Shaping a minibinder for an AlpA family phage regulatory protein

The surface this binder covers runs from the target's helices across to its strands and neighboring loops, mixing lysines and arginines with exposed aromatic and aliphatic side chains. It belongs to an AlpA family phage regulatory protein from the Brucella/Ochrobactrum group, and the binder is a helical miniprotein of 79 residues. All structures and binding outcomes here are computed, not measured.

Target sequence: MQSQISTVQQRSLDHIKAPRLLDVNDVKRLTTLGKTTIYQYVKDDKFPKPLRLGANKIRWREDEIVEWLESLPRA

Starting binder sequence: DEDEENNPEVDDLLGNFIQAPPALLRRLRRRVRAVGSPRARRLLRRLRRLAKEGSKSDDRYLRRARRIIKRIKRIIDAA

Here is the predicted structure of the unmutated complex.
Amino acid sequence: MQSQISTVQQRSLDHIKAPRLLDVNDVKRLTTLGKTTIYQYVKDDKFPKPLRLGANKIRWREDEIVEWLESLPRA
Amino acid sequence: DEDEENNPEVDDLLGNFIQAPPALLRRLRRRVRAVGSPRARRLLRRLRRLAKEGSKSDDRYLRRARRIIKRIKRIIDAA
């Protein structure tokens, strides 16, 4: 009885997952792009728009980077 | 060397420069004025000029901006 209630609460908490935020080093690792290229693509509207976290931090949602990768044209 | 490549604060400043150049320039000006460094003021003028003359697709633009931002930050942090 008690473990079933705990399991349901645990599953509800597992459904509330914050998106993982990446810095530009993380994005470089996932995309194999250089940092300058990443910012160039942002500037050109060819890349997911980053989030500003607090006053100065620039971050990306991991799911948006993955979606961008999946959307790339085939050669 | 690696210190220049792995500088998250400079990376974030560059990202802010790309997203909102006037806003970043205003914030840097305030900090540069507080430090009172003529060299930092000259670097800030170069960065402002680069923002006016910049190309949206020029790798040299972004590399130059990053180098200038790094130097300004180093002066501010040393004060």
């Amino acid at each position: 009885m008690q473990s079933q209630i705990s399991t349901v609460q645990q599953r509800s908490l597992d459904h509330i997952k914050a998106p993982r935020l990446l810095d530009v080093n993380d994005v470089k690792r996932l995309t194999t792009l250089g940092k300058t290229t990443i910012y160039q693509y942002v500037k050109d509207d060819k890349f997911p728009k980053p989030l500003r976290l607090g006053a100065n931090k620039i971050r990306w949602r991991e799911d948006e980077i993955v979606e961008w990768l999946e959307s790339l044209p085939r050669a | 060397d690696e210190d220049e490549e792995n500088n998250p604060e400079v990376d974030d400043l560059l990202g802010n420069f790309i997203q909102a150049p006037p806003a970043l320039l205003r914030r840097l000006r305030r900090r540069v004025r507080a430090v009172g460094s003529p060299r930092a003021r000259r670097l800030l003028r170069r960065l402002r000029r680069l923002a006016k003359e910049g190309s949206k697709s020029d790798d040299r633009y972004l590399r130059r901006a990053r180098r200038i931002i790094k130097r300004i930050k180093r002066i501010i942090d040393a004060a």

Each design alters the incumbent, the best binder so far, and its changes carry forward only if it takes that place. Target residues are always identified as such; all others are the binder's.

What does the charge reversal D58R do to a loop aspartate that only grazes target Q40? The design is predicted to bind worse than the start, and it cannot be placed reliably on the target. An added positive charge may be unwelcome near such a basic surface.

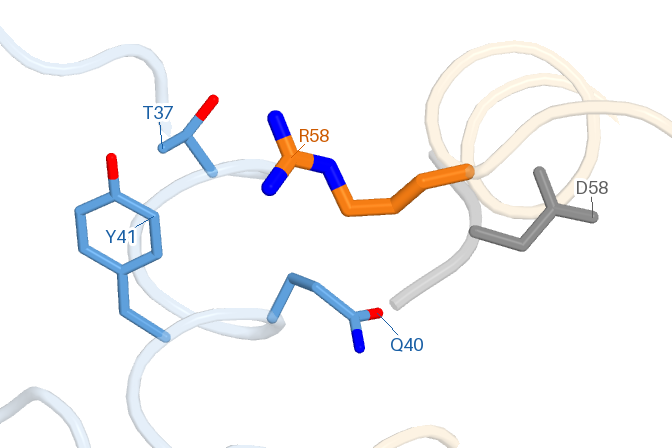
D58R with target T37, Q40 and Y41, showing the old side chain in gray, the new in orange and target residues in blue. Here and below, any dashes link polar atoms that lie close in one sampled model; the text follows the consensus of the predictions, so the two can differ.

Next door, S57 hydrogen bonds to target D44, so how does the longer side chain of S57Q fare? Predicted affinity falls, and the binding arrangement becomes uncertain. Glutamine can also form hydrogen bonds, but its reach may not suit this loop.

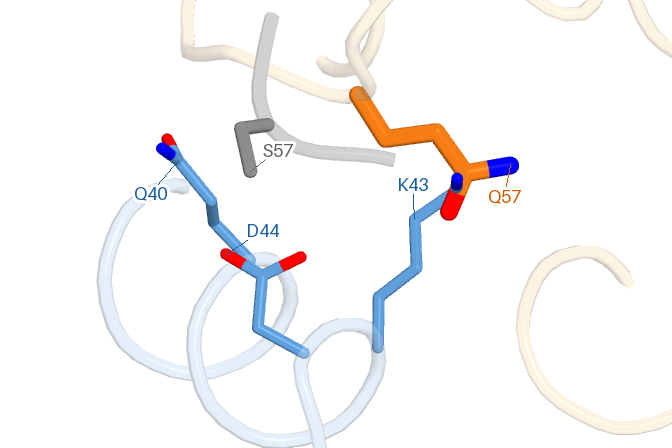
S57Q laid onto the earlier design's pose, with target Q40, K43 and D44.

What follows when K56M removes the charge from a lysine that brushes target Q40 and K43? The design scores level with the start and is not kept. Methionine skims target K43, and S57 loses its hydrogen bond to target D44, which suggests that bond is dispensable.

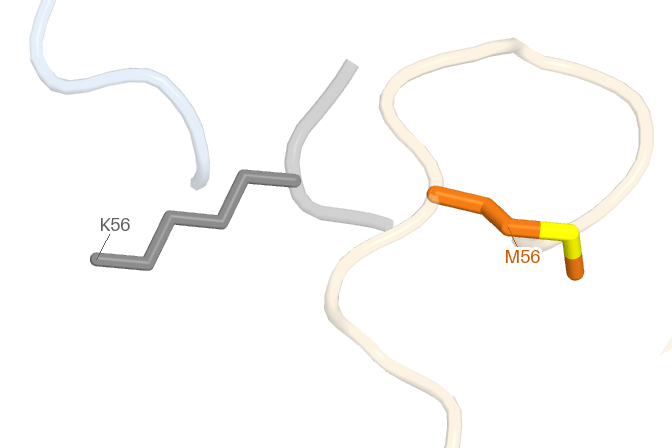
K56M, with the old binder laid onto the new pose and no target residue near enough to draw.

In the first helix, N16 hydrogen bonds to target R52 and the backbone of target N56, and rests on target I58. How does the nonpolar N16L compare? Predicted binding is about the same, so the start remains the incumbent. Leucine lies against target R52, while R27 loses its hydrogen bond to target N56. Nonpolar contact may roughly repay the missing polar bonds.

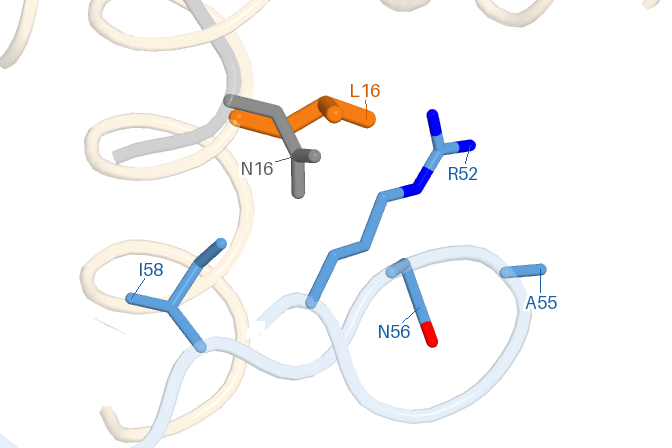
N16L with target R52, A55, N56 and I58.

Back at the lysine that skirts target Q40 and K43, does the branched side chain of K56I matter? Predicted affinity holds steady, and lysine stays. Isoleucine only brushes target Q40, so this position seems peripheral.

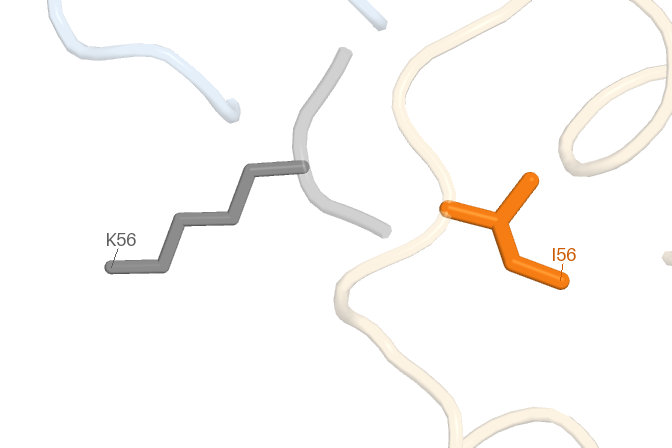
K56I, with the old binder laid onto the new pose and no target residue within drawing range.

What about E5K+R27E+K56R, given that the backbone of E5 hydrogen bonds to target K35, R27 bonds to target N56, and K56 grazes target Q40 and K43? The combination is a predicted loss, with no dependable model of the complex. Lysine at position 5 could repel target K35, and glutamate may be a poor substitute at 27, but neither effect is isolated.

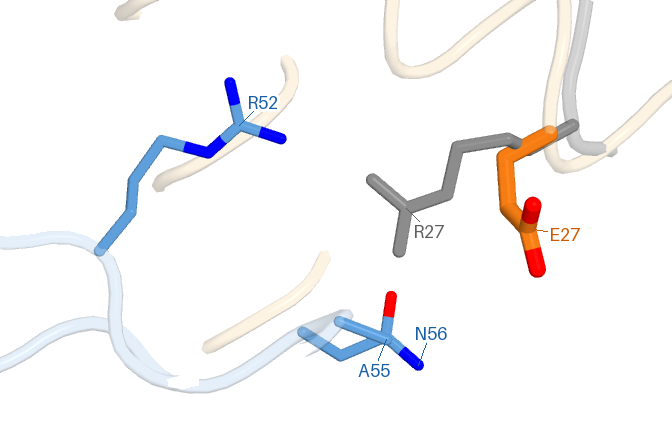
R27E with target R52, A55 and N56.

N16V+R27K+R63P alters the asparagine that meets target R52, N56 and I58, the arginine bonded to target N56, and a fourth-helix arginine that grazes target T36. Which way does it go? It is predicted to bind better and becomes the incumbent. V16 nestles against target N56 and I58, K27 lies along target A55 and N56, and P63 has no lasting contact. Q19 now reaches target K49, S57 loses its bond to target D44, and R66 no longer sits near the like charge of target K35. Better packing and less repulsion are both plausible, though no single change can take the credit.

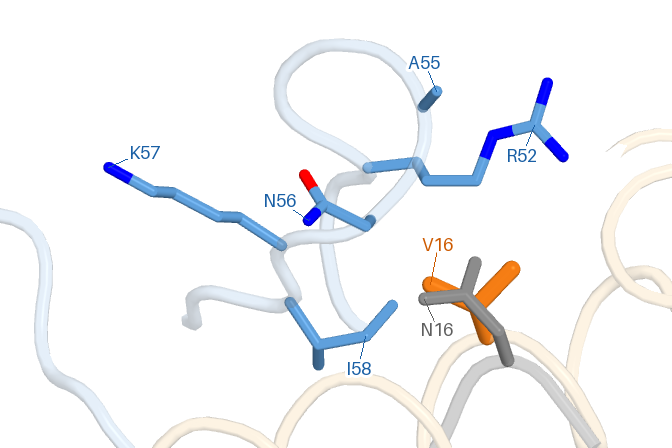
N16V with target R52, A55, N56, K57 and I58.

With valine against target N56 and I58, what does the larger ring of V16Y bring? The design scores below the incumbent. Tyrosine leans on target R52 instead, and K27 gains a hydrogen bond to the backbone of target A55. As with leucine, the longer side chain may not fit where valine sits.

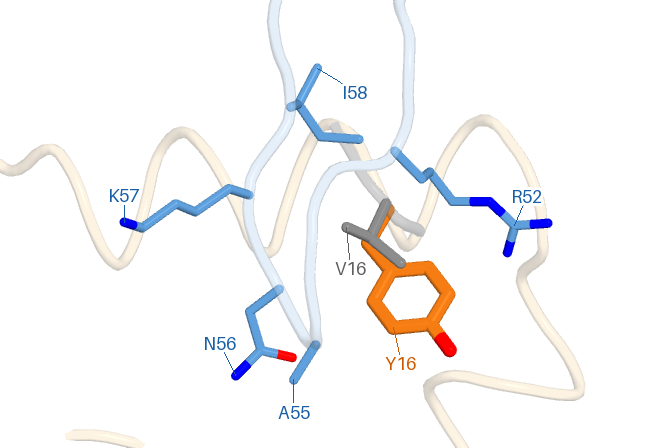
V16Y with target R52, A55, N56, K57 and I58.

D11, in the first helix, touches target V24, forms a salt bridge with target K35 and hydrogen bonds through its backbone to target Y39. How does hydrophobic D11I fare? Predicted affinity falls steeply, and no trustworthy pose emerges. Isoleucine cannot pair with the lysine's charge, so that salt bridge is probably an anchor.

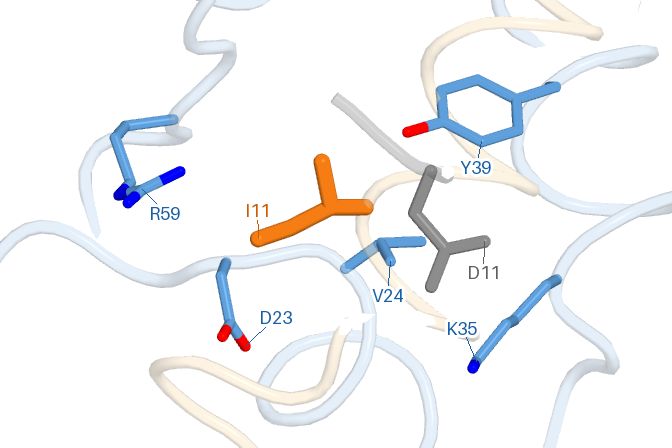
D11I laid onto the earlier design's pose, with target V24, K35, Y39 and R59.

What if D11M+L13S+S57I puts flexible methionine in place of that aspartate, while changing L13, which grazes target N56, and S57, now without a regular partner? The predicted loss is large, and the binder's placement is unresolved. Removing the aspartate could suffice, judging by D11I, although the other changes may contribute.

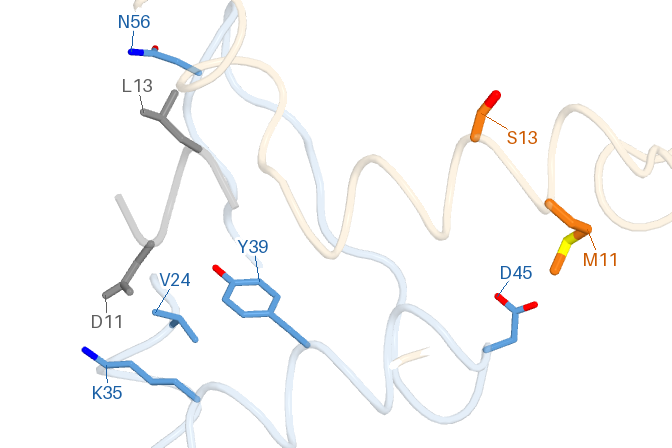
D11M+L13S laid onto the earlier design's pose, with target V24, K35, Y39, D45 and N56.

Farther along the first helix, Q19 rests against target K49 and P50. What does Q19I do? It is predicted to improve binding and is carried forward. Isoleucine contacts target P50 and R52, although E5 loses its backbone bond to target K35 and I18 loses contact with target Y39. A proline ring and the carbon stem of an arginine likely suit a nonpolar neighbor better than an amide.

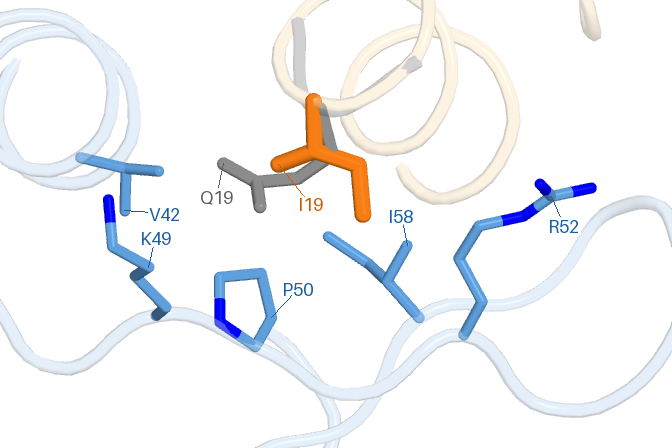
Q19I with target V42, K49, P50, R52 and I58.

L14 sits against target Y39, so what happens when L14M supplies an unbranched side chain of similar size? The design is predicted to bind worse. Methionine still meets target Y39, and the binder's opening loop gains hydrogen bonds from D3 to target T36 and from the E5 backbone to target K35, plus a salt bridge from E4 to target K28. These contacts do not explain the loss; perhaps leucine fits the ring more snugly.

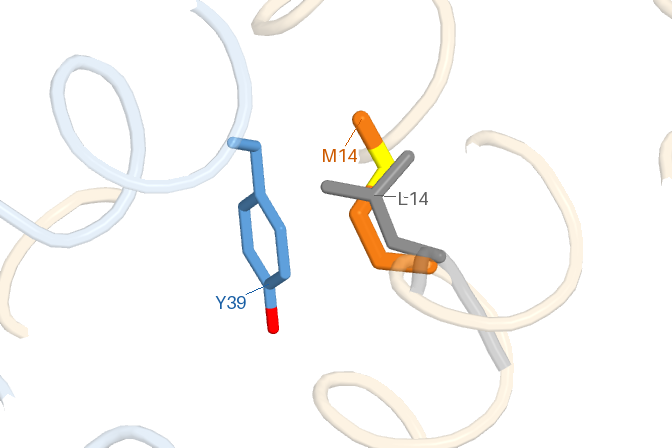
L14M with target Y39.

In the second helix, K27 leans on target N56. Does restoring arginine with K27R make a difference? Predicted binding is essentially unchanged, and lysine is retained. Arginine touches target A55 and hydrogen bonds to target N56. Either basic residue seems to serve, hinting that R27K did not drive the earlier combined gain.

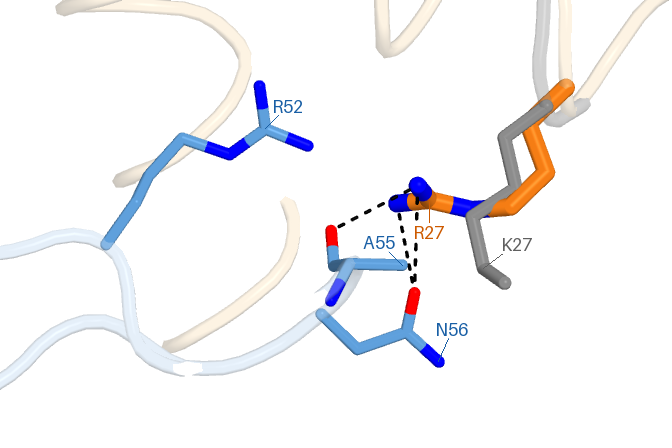
K27R with target R52, A55 and N56.

What comes of E2Q, which neutralizes a loop glutamate with no persistent target contact? The design scores on a par with the incumbent and is set aside. Glutamine finds no partner either, though the E5 backbone regains its bond to target K35. This outlying charge appears to matter little.

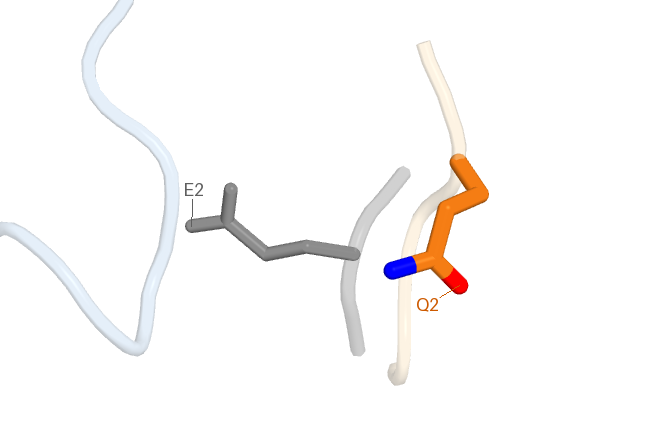
E2Q, with the old binder laid onto the new pose and no target residue close enough to show.

In the fourth helix, L62 lies across target T36, Y39 and Q40. What is the effect of moving its branch point with L62I? Predicted affinity rises, making this the incumbent. Isoleucine keeps the same partners, and I18 regains contact with target Y39. The altered shape may let both helices settle better around the tyrosine.

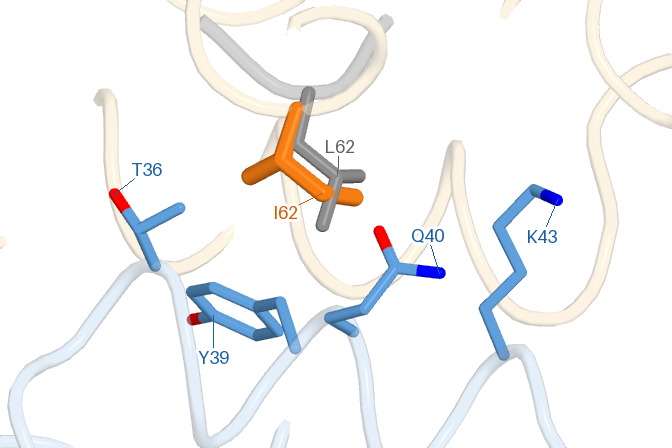
L62I with target T36, Y39, Q40 and K43.

How does the binder respond to L14G, which removes the leucine side chain lying on target Y39? It is predicted to bind far worse, with no convincing docked arrangement. Glycine probably leaves the ring uncovered and loosens the helix. Together with L14M, this suggests that both bulk and shape matter here.

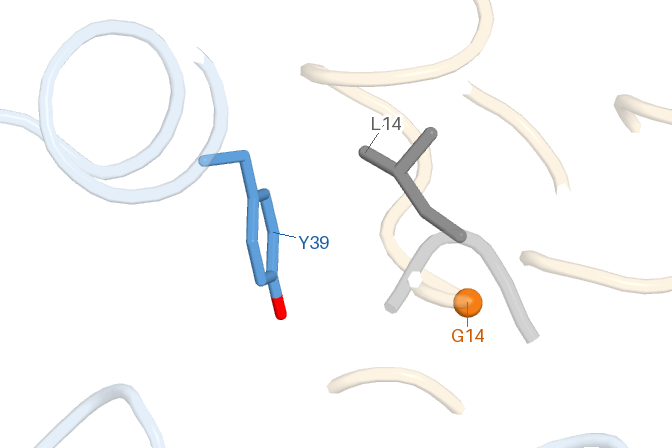
L14G with target Y39.

The adjacent G15 has only glancing contact with target Y39 and I58. What does G15P do there? It is predicted to impair binding severely, leaving the pose in doubt. Proline lacks the backbone hydrogen that bonds a helix together, so it may kink this one mid-interface or crowd the target.

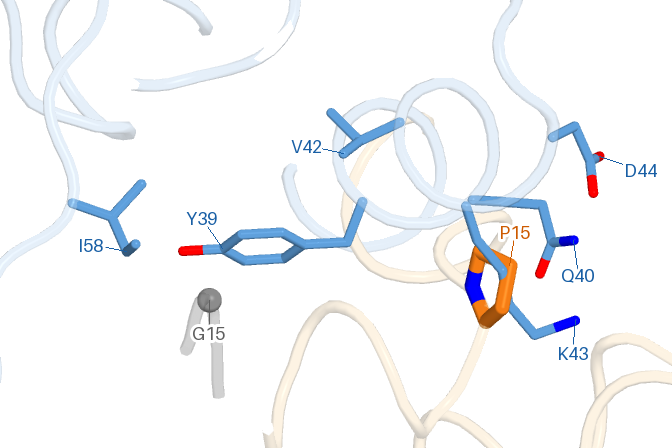
G15P laid onto the earlier design's pose, with target Y39, Q40, V42, K43, D44 and I58.

L13 grazes target N56, I18 covers target Y39, V42 and K43, and Y61 rests on target K43. How does L13V+I18M+Y61F, a set of chemically similar replacements, compare? It scores far below the incumbent. V13 and F61 keep their partners, but M18 loses target V42, and D12 loses its hydrogen bond to the backbone of target I58, while K27 picks up target A55. The first helix may be seated less well, though the blame cannot be assigned to one change.

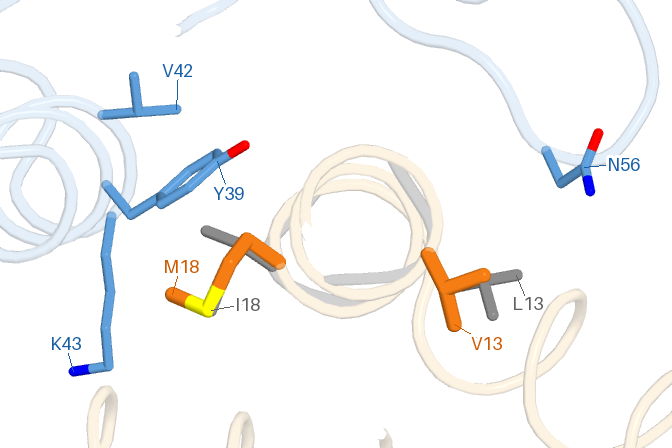
I18M+L13V with target Y39, V42, K43 and N56.

N6H+V16A+I18V changes a loop residue that brushes target N25 and K35, and trims both V16, on target N56 and I58, and I18, on target Y39, V42 and K43. What results? The design is a predicted loss. H6 grazes only target K35, A16 no longer reaches target I58, and V18 no longer reaches target Y39. L13 gains packing with target N56 and K27 with target A55, but these may not offset thinner hydrophobic coverage. The individual effects remain unseparated.

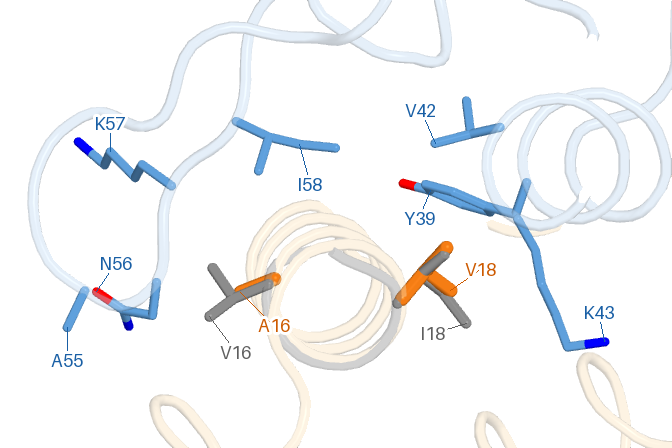
V16A+I18V with target Y39, V42, K43, N56 and I58.

The best design overall is the one that adds L62I. It carries N16V+Q19I+R27K+L62I+R63P, is predicted to bind far better than the start, and has a confidently modelled interface.

Final binder sequence: DEDEENNPEVDDLLGVFIIAPPALLRKLRRRVRAVGSPRARRLLRRLRRLAKEGSKSDDRYIPRARRIIKRIKRIIDAA

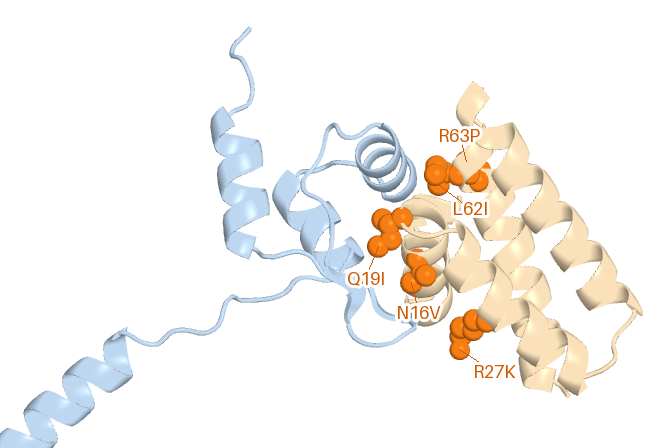
The whole final complex, with the target in pale blue, the binder in pale orange and side chains that differ from the start as orange spheres.

The predictions favor a first helix that combines acidic anchors with closely fitted nonpolar side chains. D11 pairs with target K35, and D12, never varied itself, pairs with target R59 and bonds to the backbone of target I58. Around target Y39, they favor leucine at 14 and isoleucine at 62, along with isoleucine at 18, which is tested only in combinations. Y61 backs these up against target K43. Toward the target's strands, compact valine at 16 and isoleucine at 19 cover target I58, with I19 also meeting target P50 and R52. Lysine or arginine serves at 27, beside target N56.

The predictions argue against a hydrophobic residue at 11, glycine or methionine at 14, proline at 15 and a bulky tyrosine at 16, as well as glutamine at 57 or arginine at 58. Positions 2 and 56 tolerate the single changes tried. At the center of the interface, side-chain shape appears to count alongside hydrophobicity, since even leucine and isoleucine differ in predicted binding.